Side-chain changes in a nanobody modelled against an ArsR-type protein

The target is an HTH arsR-type domain-containing protein from Devosiaceae.

Target sequence: MSTALIDHGQLTDIAEIFRLLGDPGRLRIMLCCLEEAKPVGRIAEELSLPQPSVSRHLRLLRGSRLMARERKGKQVFYRVAEDNVRSILLNAVAHLADGPRP

Starting nanobody, numbered sequentially like the target rather than by an antibody scheme: EVQLVESGGGLVQAGGSLRLSCAASGFSFSSGLFTWYRQAPGKEREWVAAIDDDDDAFYADSVKGRFTISRDNSKNTVYLQMNSLKPEDTAVYYCNVDIDVSSIDFREYWGQGTQVTVSS

Predicted structure:
Amino acid sequence: MSTALIDHGQLTDIAEIFRLLGDPGRLRIMLCCLEEAKPVGRIAEELSLPQPSVSRHLRLLRGSRLMARERKGKQVFYRVAEDNVRSILLNAVAHLADGPRP
Amino acid sequence: EVQLVESGGGLVQAGGSLRLSCAASGFSFSSGLFTWYRQAPGKEREWVAAIDDDDDAFYADSVKGRFTISRDNSKNTVYLQMNSLKPEDTAVYYCNVDIDVSSIDFREYWGQGTQVTVSS
Repeated sequence: MSTALIDHGQLTDIAEIFRLLGDPGRLRIMLCCLEEAKPVGRIAEELSLPQPSVSRHLRLLRGSRLMARERKGKQVFYRVAEDNVRSILLNAVAHLADGPRP
Repeated sequence: EVQLVESGGGLVQAGGSLRLSCAASGFSFSSGLFTWYRQAPGKEREWVAAIDDDDDAFYADSVKGRFTISRDNSKNTVYLQMNSLKPEDTAVYYCNVDIDVSSIDFREYWGQGTQVTVSS
């Protein structure tokens, strides 16, 4: 999508995405699930956070469609919603690896 | 104003059961993430069970298989069914809710607590 074609409503949606990503707790959760879907218990264990705290962040991330949930049998798994979201996260990480700005 | 009122605590013998209730008012009940916490004398408050707006439930390892959290949206009430109680379950139990106040923020509210005492 060209930036020349972005209307005001789309610009607002983009800004909200970055506000959501501006929370380190939500970033940790998304990065934790970058390569595979995980249940809340696994995410909580890997991040050393209480499950209700993880569930709280996942609720916001699902509401903005940055993460998706999948039910597999009796378990619910959470994943980064689509490849474009994954690319945003990977590009941000890659930027830090490029070193200091001029 | 958001209010949470716990009830159903009491004294019970080991192996017994109790059902705690948390009556909620002042917000859209179906949209809250509810958590039961407990605090024993001399210990830090710890989470016990939680239920989200999709009715997915989570449990601390110490209570899995013995406690069940549920909600009844028609009565604006969250329940904690506690079975096979042990002396180490003795604590003040608190109802807690997280309510979204925007797309990026939430606010947390607490009840006053209800005492559960399990005798050996």

The structures and the effects of each change are computed predictions, not measurements.

The first variant changes binder Thr35 to Tyr and Phe106 to Ser, and the expectation is that binding weakens greatly. In the starting design, Thr35 in CDR1 rests against target Pro52, while Phe106 in CDR3 lies on target Arg56 and Leu60. The variant cannot be placed on the target with confidence. Tyrosine may be too large for the space beside the proline, but this pair cannot separate crowding from the loss of the phenylalanine ring. Neither change is kept.

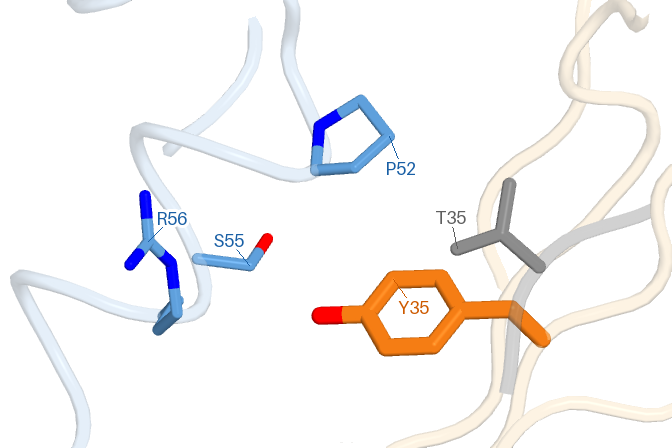
Thr35 to Tyr near target Pro52, Ser55 and Arg56, with the old side chain gray, the new one orange and target residues blue. Only one of the repeated predictions is pictured each time, with dashes for its possible hydrogen bonds; the discussion ignores those that don't recur across predictions.

The next variant changes Asp54 to Tyr in CDR2 and, computationally, binds more favorably than the starting design. The aspartate forms salt bridges with target Arg62 and Arg69, whereas the tyrosine lies against both side chains. Arginine has a hydrocarbon stem and a flat charged tip, and covering these surfaces may be worth more here than pairing charges. Binder Asp53 loses a salt bridge to target Arg59, while Asp98 gains a backbone hydrogen bond to it. This becomes the best design so far.

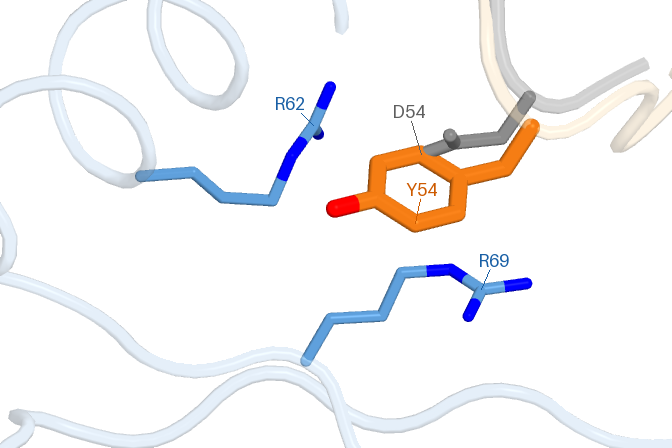
Asp54 to Tyr beside target Arg62 and Arg69.

With Ser31 to Asp and Asp52 to Ala, the model predicts a much weaker interface. Position 31 in CDR1 only grazes target Arg59 in either form. Asp52 in CDR2 brushes target Ser55 and Tyr78, and alanine makes no lasting contact. The larger losses lie nearby: binder Tyr54 leaves target Arg62, and binder Asp56 loses its salt bridges to target Arg69 and Arg71. Asp52 may help hold CDR2 in shape, although its effect is not isolated. The pair is dropped.

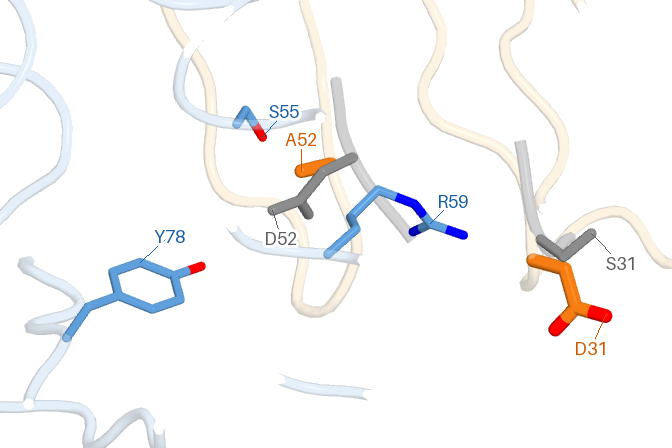
Ser31 to Asp and Asp52 to Ala, with target Ser55, Arg59 and Tyr78.

For Asp100 to Ile and Ser103 to Arg, both in CDR3, the predicted result is better than the best design so far. Isoleucine gives up a salt bridge to target Arg59 but stays against that residue and reaches Leu60, a natural partner for a nonpolar side chain. Arginine replaces a hydrogen bond to target Glu16 with salt bridges to Asp13 and Glu16. Binder Leu33 also settles against target Arg59, and Ile104 against target Glu16. Either change could supply the gain, and both are carried forward.

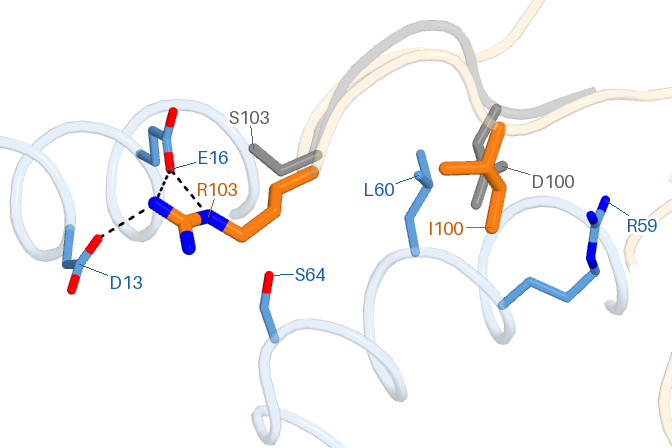
Asp100 to Ile and Ser103 to Arg, with target Asp13, Glu16, Arg59 and Leu60.

Changing Asp98 to Gly in CDR3 is expected to leave binding about the same. The aspartate lies against target Arg56, pairs with its charge and makes a backbone hydrogen bond to target Arg59; glycine retains only a glancing contact with Arg56. New hydrogen bonds to that arginine, from binder Asn96 and the backbone of Leu33, may compensate, though Ser31 and Leu33 lose other contacts. Asp98 stays.

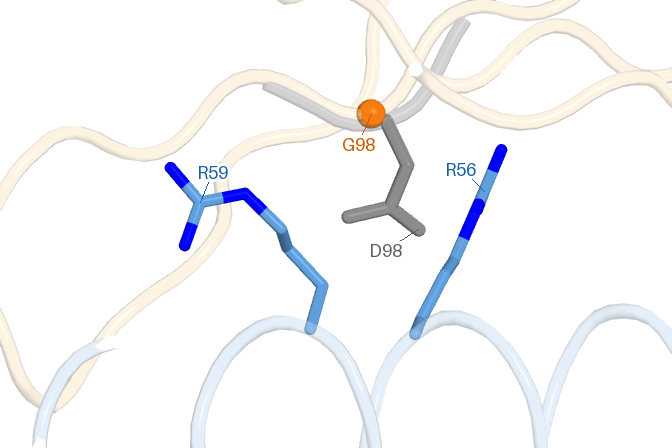
Asp98 to Gly near target Arg56 and Arg59.

A binder carrying Leu33 to Asp and Asp53 to Gln is computed to bind far less favorably than the best design so far. Leu33 in CDR1 spans target Ser55, Arg56 and Arg59 along one helix, whereas aspartate reaches only Arg59, forming a salt bridge. Gln53 in CDR2 trades a salt bridge with target Arg62 for a hydrogen bond to Arg59, and binder Glu108 loses its pairing with target Arg56. The new polar contacts may be poor compensation for the leucine's broad coverage, though either change could be responsible. Both are discarded.

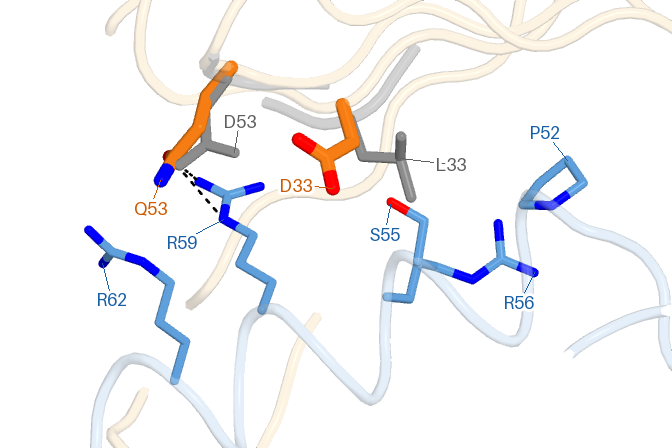
Leu33 to Asp and Asp53 to Gln, with target Ser55, Arg56, Arg59 and Arg62.

The model finds that Tyr54 to Leu together with Phe106 to Ile leaves the interface about as strong as before. Leucine still lies against target Arg62 and Arg69, and isoleucine against target Arg56 and Leu60. Neither position seems to require an aromatic ring, which suggests that nonpolar surface is what suits position 54. The best design so far is unchanged.

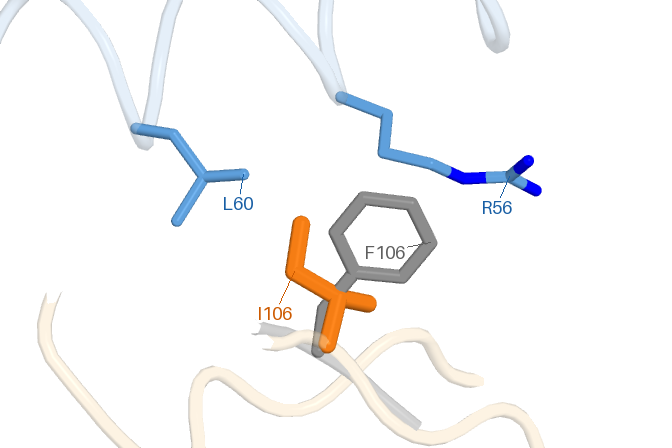
Phe106 to Ile beside target Arg56 and Leu60.

For Ser28 to Asp in CDR1, the prediction is equivalent to that for the best design so far. Neither side chain makes a lasting contact with the target. Although the binding site is rich in arginine, a negative charge out of reach of it appears to add little. Ser28 is retained.

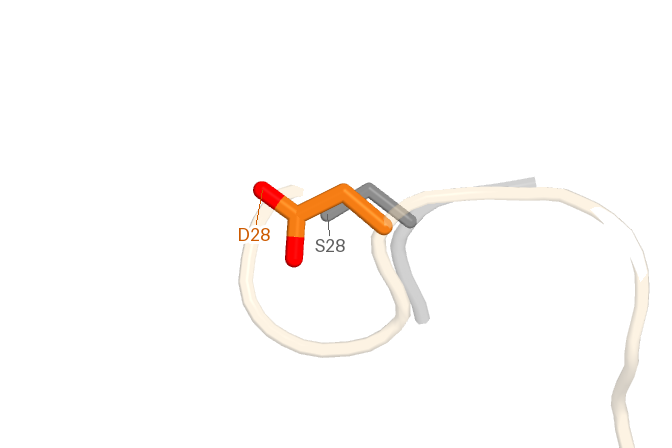
Ser28 to Asp, with no target residue close enough to be drawn.

Arg103 to Pro with Glu108 to Gln is expected to make little difference to binding. Proline stays against target Glu16 but cannot form the arginine's salt bridges to Asp13 and Glu16. Glutamine, also in CDR3, gives up the salt bridge to target Arg56 and scarcely reaches it. These charge pairs therefore seem dispensable, which hints, without proving it, that Ile100 contributed more to the earlier gain than Arg103 did. Neither change is adopted.

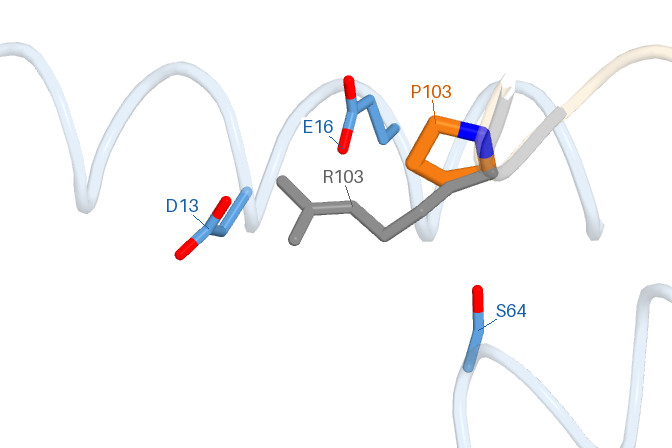
Arg103 to Pro, with target Asp13, Glu16 and Ser64.

Computationally, the binder with Ser31 to Glu and Asp105 to Ser binds comparably to the best design so far. Position 31 keeps its hydrogen bond to target Arg59, a backbone interaction that needs no particular side chain. Position 105 in CDR3 only skims target Leu60 in both forms. Tolerance of an acid at 31 points tentatively to Asp52 to Ala as the cause of the earlier loss. The pair is not kept.

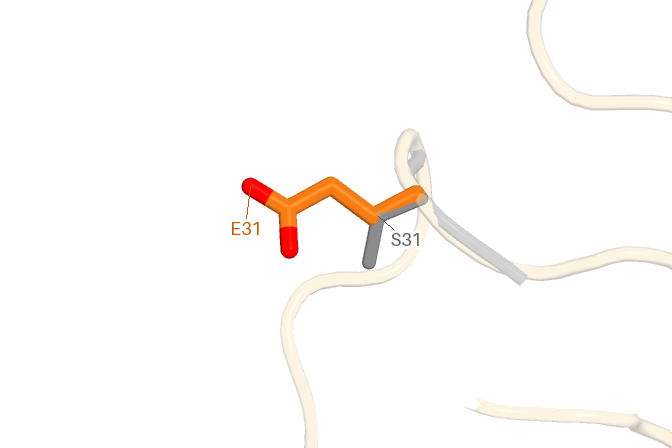
Ser31 to Glu, with no target residue close enough to be drawn.

According to the model, Gly32 to Arg with Asp56 to Lys greatly weakens the interface. Binder Asp56 in CDR2 pairs with target Arg69 and Arg71, while lysine, which shares their charge, holds no contact. Position 32 in CDR1 moves from grazing target Arg59 to grazing Arg56. The binder also seems to shift, as its framework residue Trp47 leaves target Gln51 for Pro50 and its Leu33 leaves target Arg59. Charge repulsion is a plausible cause at either changed position, and both changes are rejected.

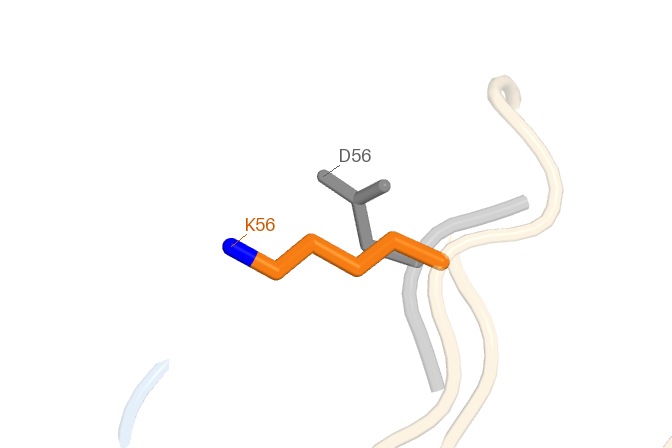
Asp56 to Lys, with the old binder laid onto the new pose and no target residue close enough to be drawn.

With Phe58 to Val alone, the predicted outcome is far worse than the best design so far. The phenylalanine in CDR2 covers target Val40, Gln51 and Ser55. Valine is also nonpolar and still meets Val40 and Gln51, but it falls short of Ser55. This position probably needs size and a broad face as well as hydrophobicity, so Phe58 stays.

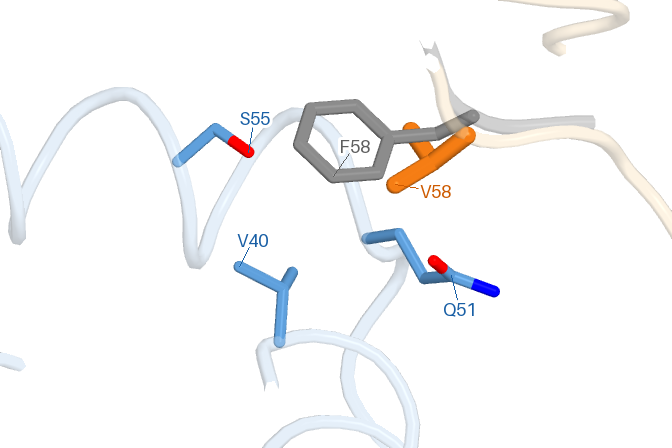
Phe58 to Val, with target Val40, Gln51 and Ser55.

Changing Phe58 to Gln is expected to weaken binding, though less severely than valine does. Glutamine keeps only the contact with target Gln51, and binder Ala50 comes away from target Pro52. The contacts do not explain why this is the milder loss. Both replacements suggest that the ring fits this patch better than a smaller or more polar side chain, and it is again retained.

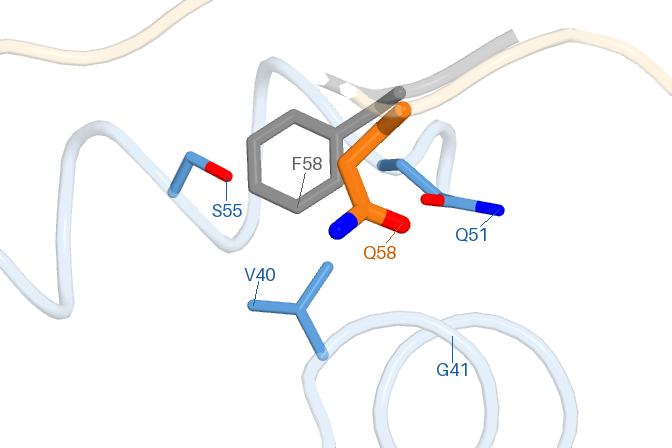
Phe58 to Gln, with target Val40, Gly41, Gln51 and Ser55.

The binder carrying Gly32 to Lys and Asp105 to Asn is computed to bind less favorably than the best design so far. Before and after, position 32 merely brushes target Arg59 and position 105 target Leu60, so the contacts offer no explanation. Since Asp105 was replaced earlier without apparent cost, suspicion falls on position 32, where lysine brings positive charge near an arginine and removes glycine's backbone freedom. The pair is dropped.

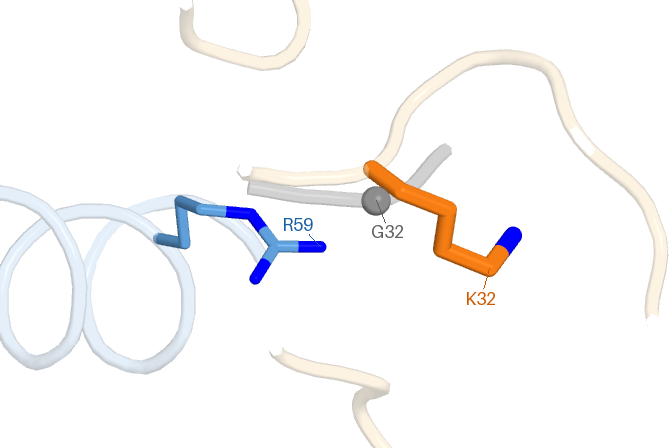
Gly32 to Lys near target Arg59.

The model indicates that Ile104 to Thr with Phe106 to Ser strengthens the interface. Threonine, branched like isoleucine but smaller and more polar, keeps the contacts with target Glu16, Arg19 and Leu20. Serine largely withdraws from target Arg56 and Leu60, and binder Asp98 loses its salt bridge to Arg56. The gain is not evident from these contacts and cannot be assigned to either change. Both are carried forward. That Ser106 is acceptable here makes Tyr35 the likelier cause of the first variant's loss, although the surrounding sequence differs.

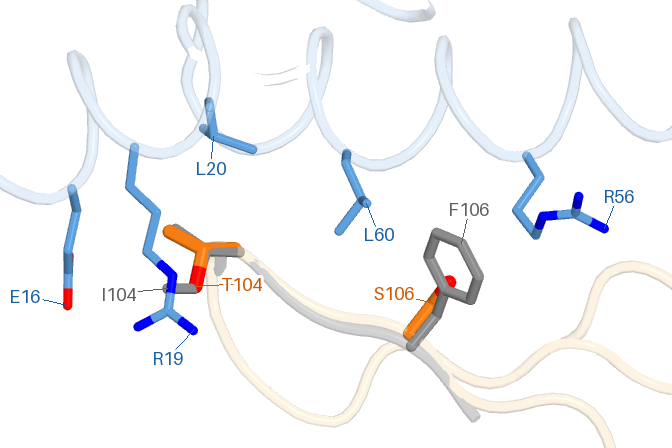
Ile104 to Thr and Phe106 to Ser, with target Glu16, Arg19, Leu20, Arg56 and Leu60.

For Ala50 to Gly and Asp53 to Glu in CDR2, the prediction is level with the best design so far. Glutamate preserves the salt bridges that Asp53 now makes to target Arg59 and Arg62, so either acid seems to serve. Glycine gives up the contact with target Pro52. Binder Phe58 takes up that contact while leaving target Val40 and Ser55, perhaps offsetting the missing methyl group. Neither change is kept.

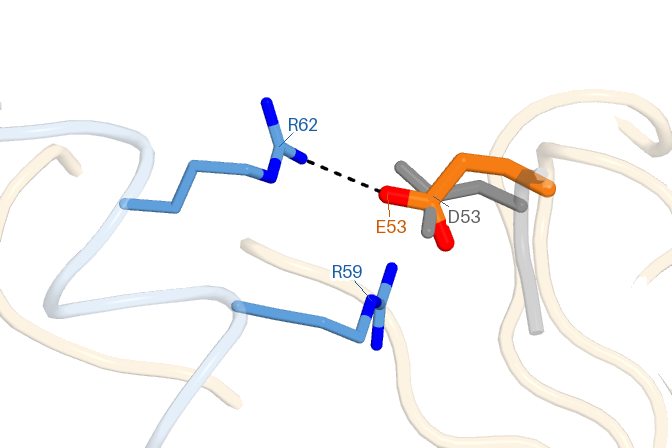
Asp53 to Glu beside target Arg59 and Arg62.

Thr35 to Val is expected to leave binding essentially unchanged. The two side chains have nearly the same shape, and both rest on target Pro52. Nearby, binder Phe58 leaves target Val40 and meets Pro52, which binder Ala50 no longer touches. Small size appears to matter more at position 35 than the hydroxyl group does. Thr35 stays.

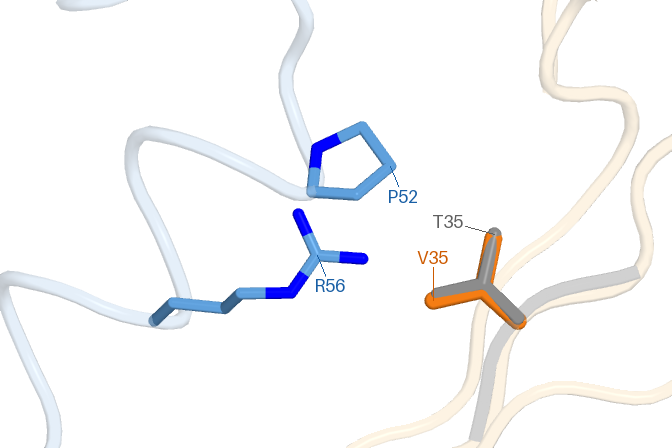
Thr35 to Val near target Pro52 and Arg56.

Computationally, combining Ser28 to Asp with Asp53 to Glu gives binding comparable to the best design so far. Position 28 again stays clear of the target, and Glu53 again pairs with target Arg59 and Arg62. Binder Ala50, Tyr54 and Phe58 lose contact with target Pro52, Arg62 and Val40, respectively, at no evident cost, so individual contacts can come and go without deciding the outcome. The changes are not adopted.

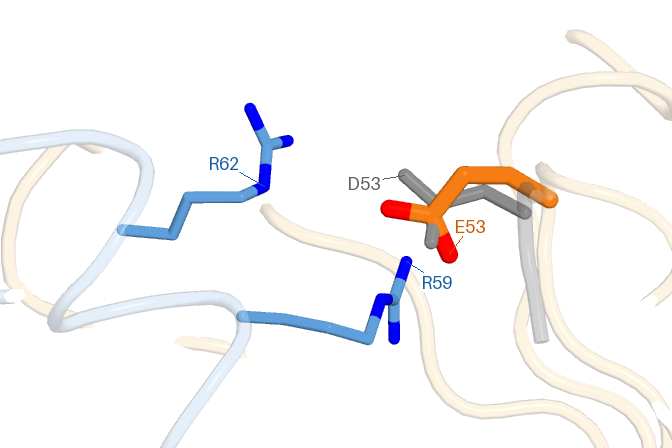
Asp53 to Glu, with target Arg59 and Arg62.

The best design overall carries Asp54 to Tyr, Asp100 to Ile, Ser103 to Arg, Ile104 to Thr and Phe106 to Ser. It is predicted to bind far better than the starting design, with a confidently modelled interface.

Final sequence: EVQLVESGGGLVQAGGSLRLSCAASGFSFSSGLFTWYRQAPGKEREWVAAIDDYDDAFYADSVKGRFTISRDNSKNTVYLQMNSLKPEDTAVYYCNVDIIVSRTDSREYWGQGTQVTVSS

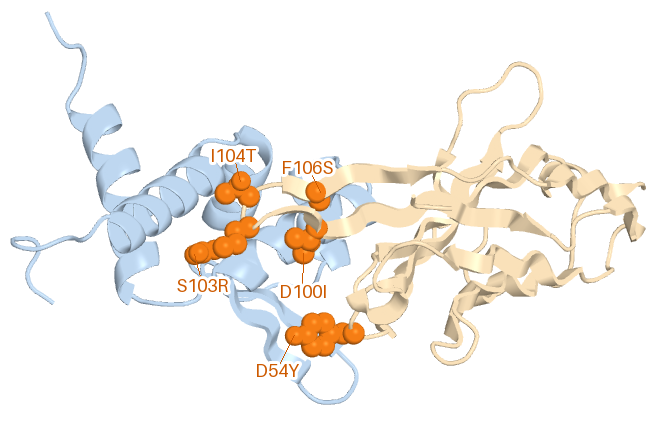
The whole final complex, with the target pale blue, the binder pale orange and the side chains that differ from the start as orange spheres.

The predictions favor a binder that covers the target helix running from Gln51 to Arg62 with well-fitted side chains. The clearest requirement is the large ring of binder Phe58, over target Val40, Gln51 and Ser55. Beside it, target Pro52 is met by binder Trp47, Ala50 and a small residue, threonine or valine, at position 35. The target's arginines welcome nonpolar surface: tyrosine or leucine at binder position 54 against Arg62 and Arg69 and, on evidence from paired changes, Leu33 across Arg56 and Arg59 and Ile100 against Arg59 and Leu60.

Acids appear useful at selected binder positions, with aspartate or glutamate at 53 facing target Arg59 and Arg62, and aspartate at 56 facing target Arg69. The salt bridges of binder Asp98, Arg103 and Glu108 seem optional. CDR3 reaches target Glu16, Arg19 and Leu20 through Thr104 and needs no bulk at 106. The predictions argue against a smaller or polar residue at binder position 58 and, less directly, against bulk at 35, an acid at 33, removal of Asp52, and positive charge at 32 or 56.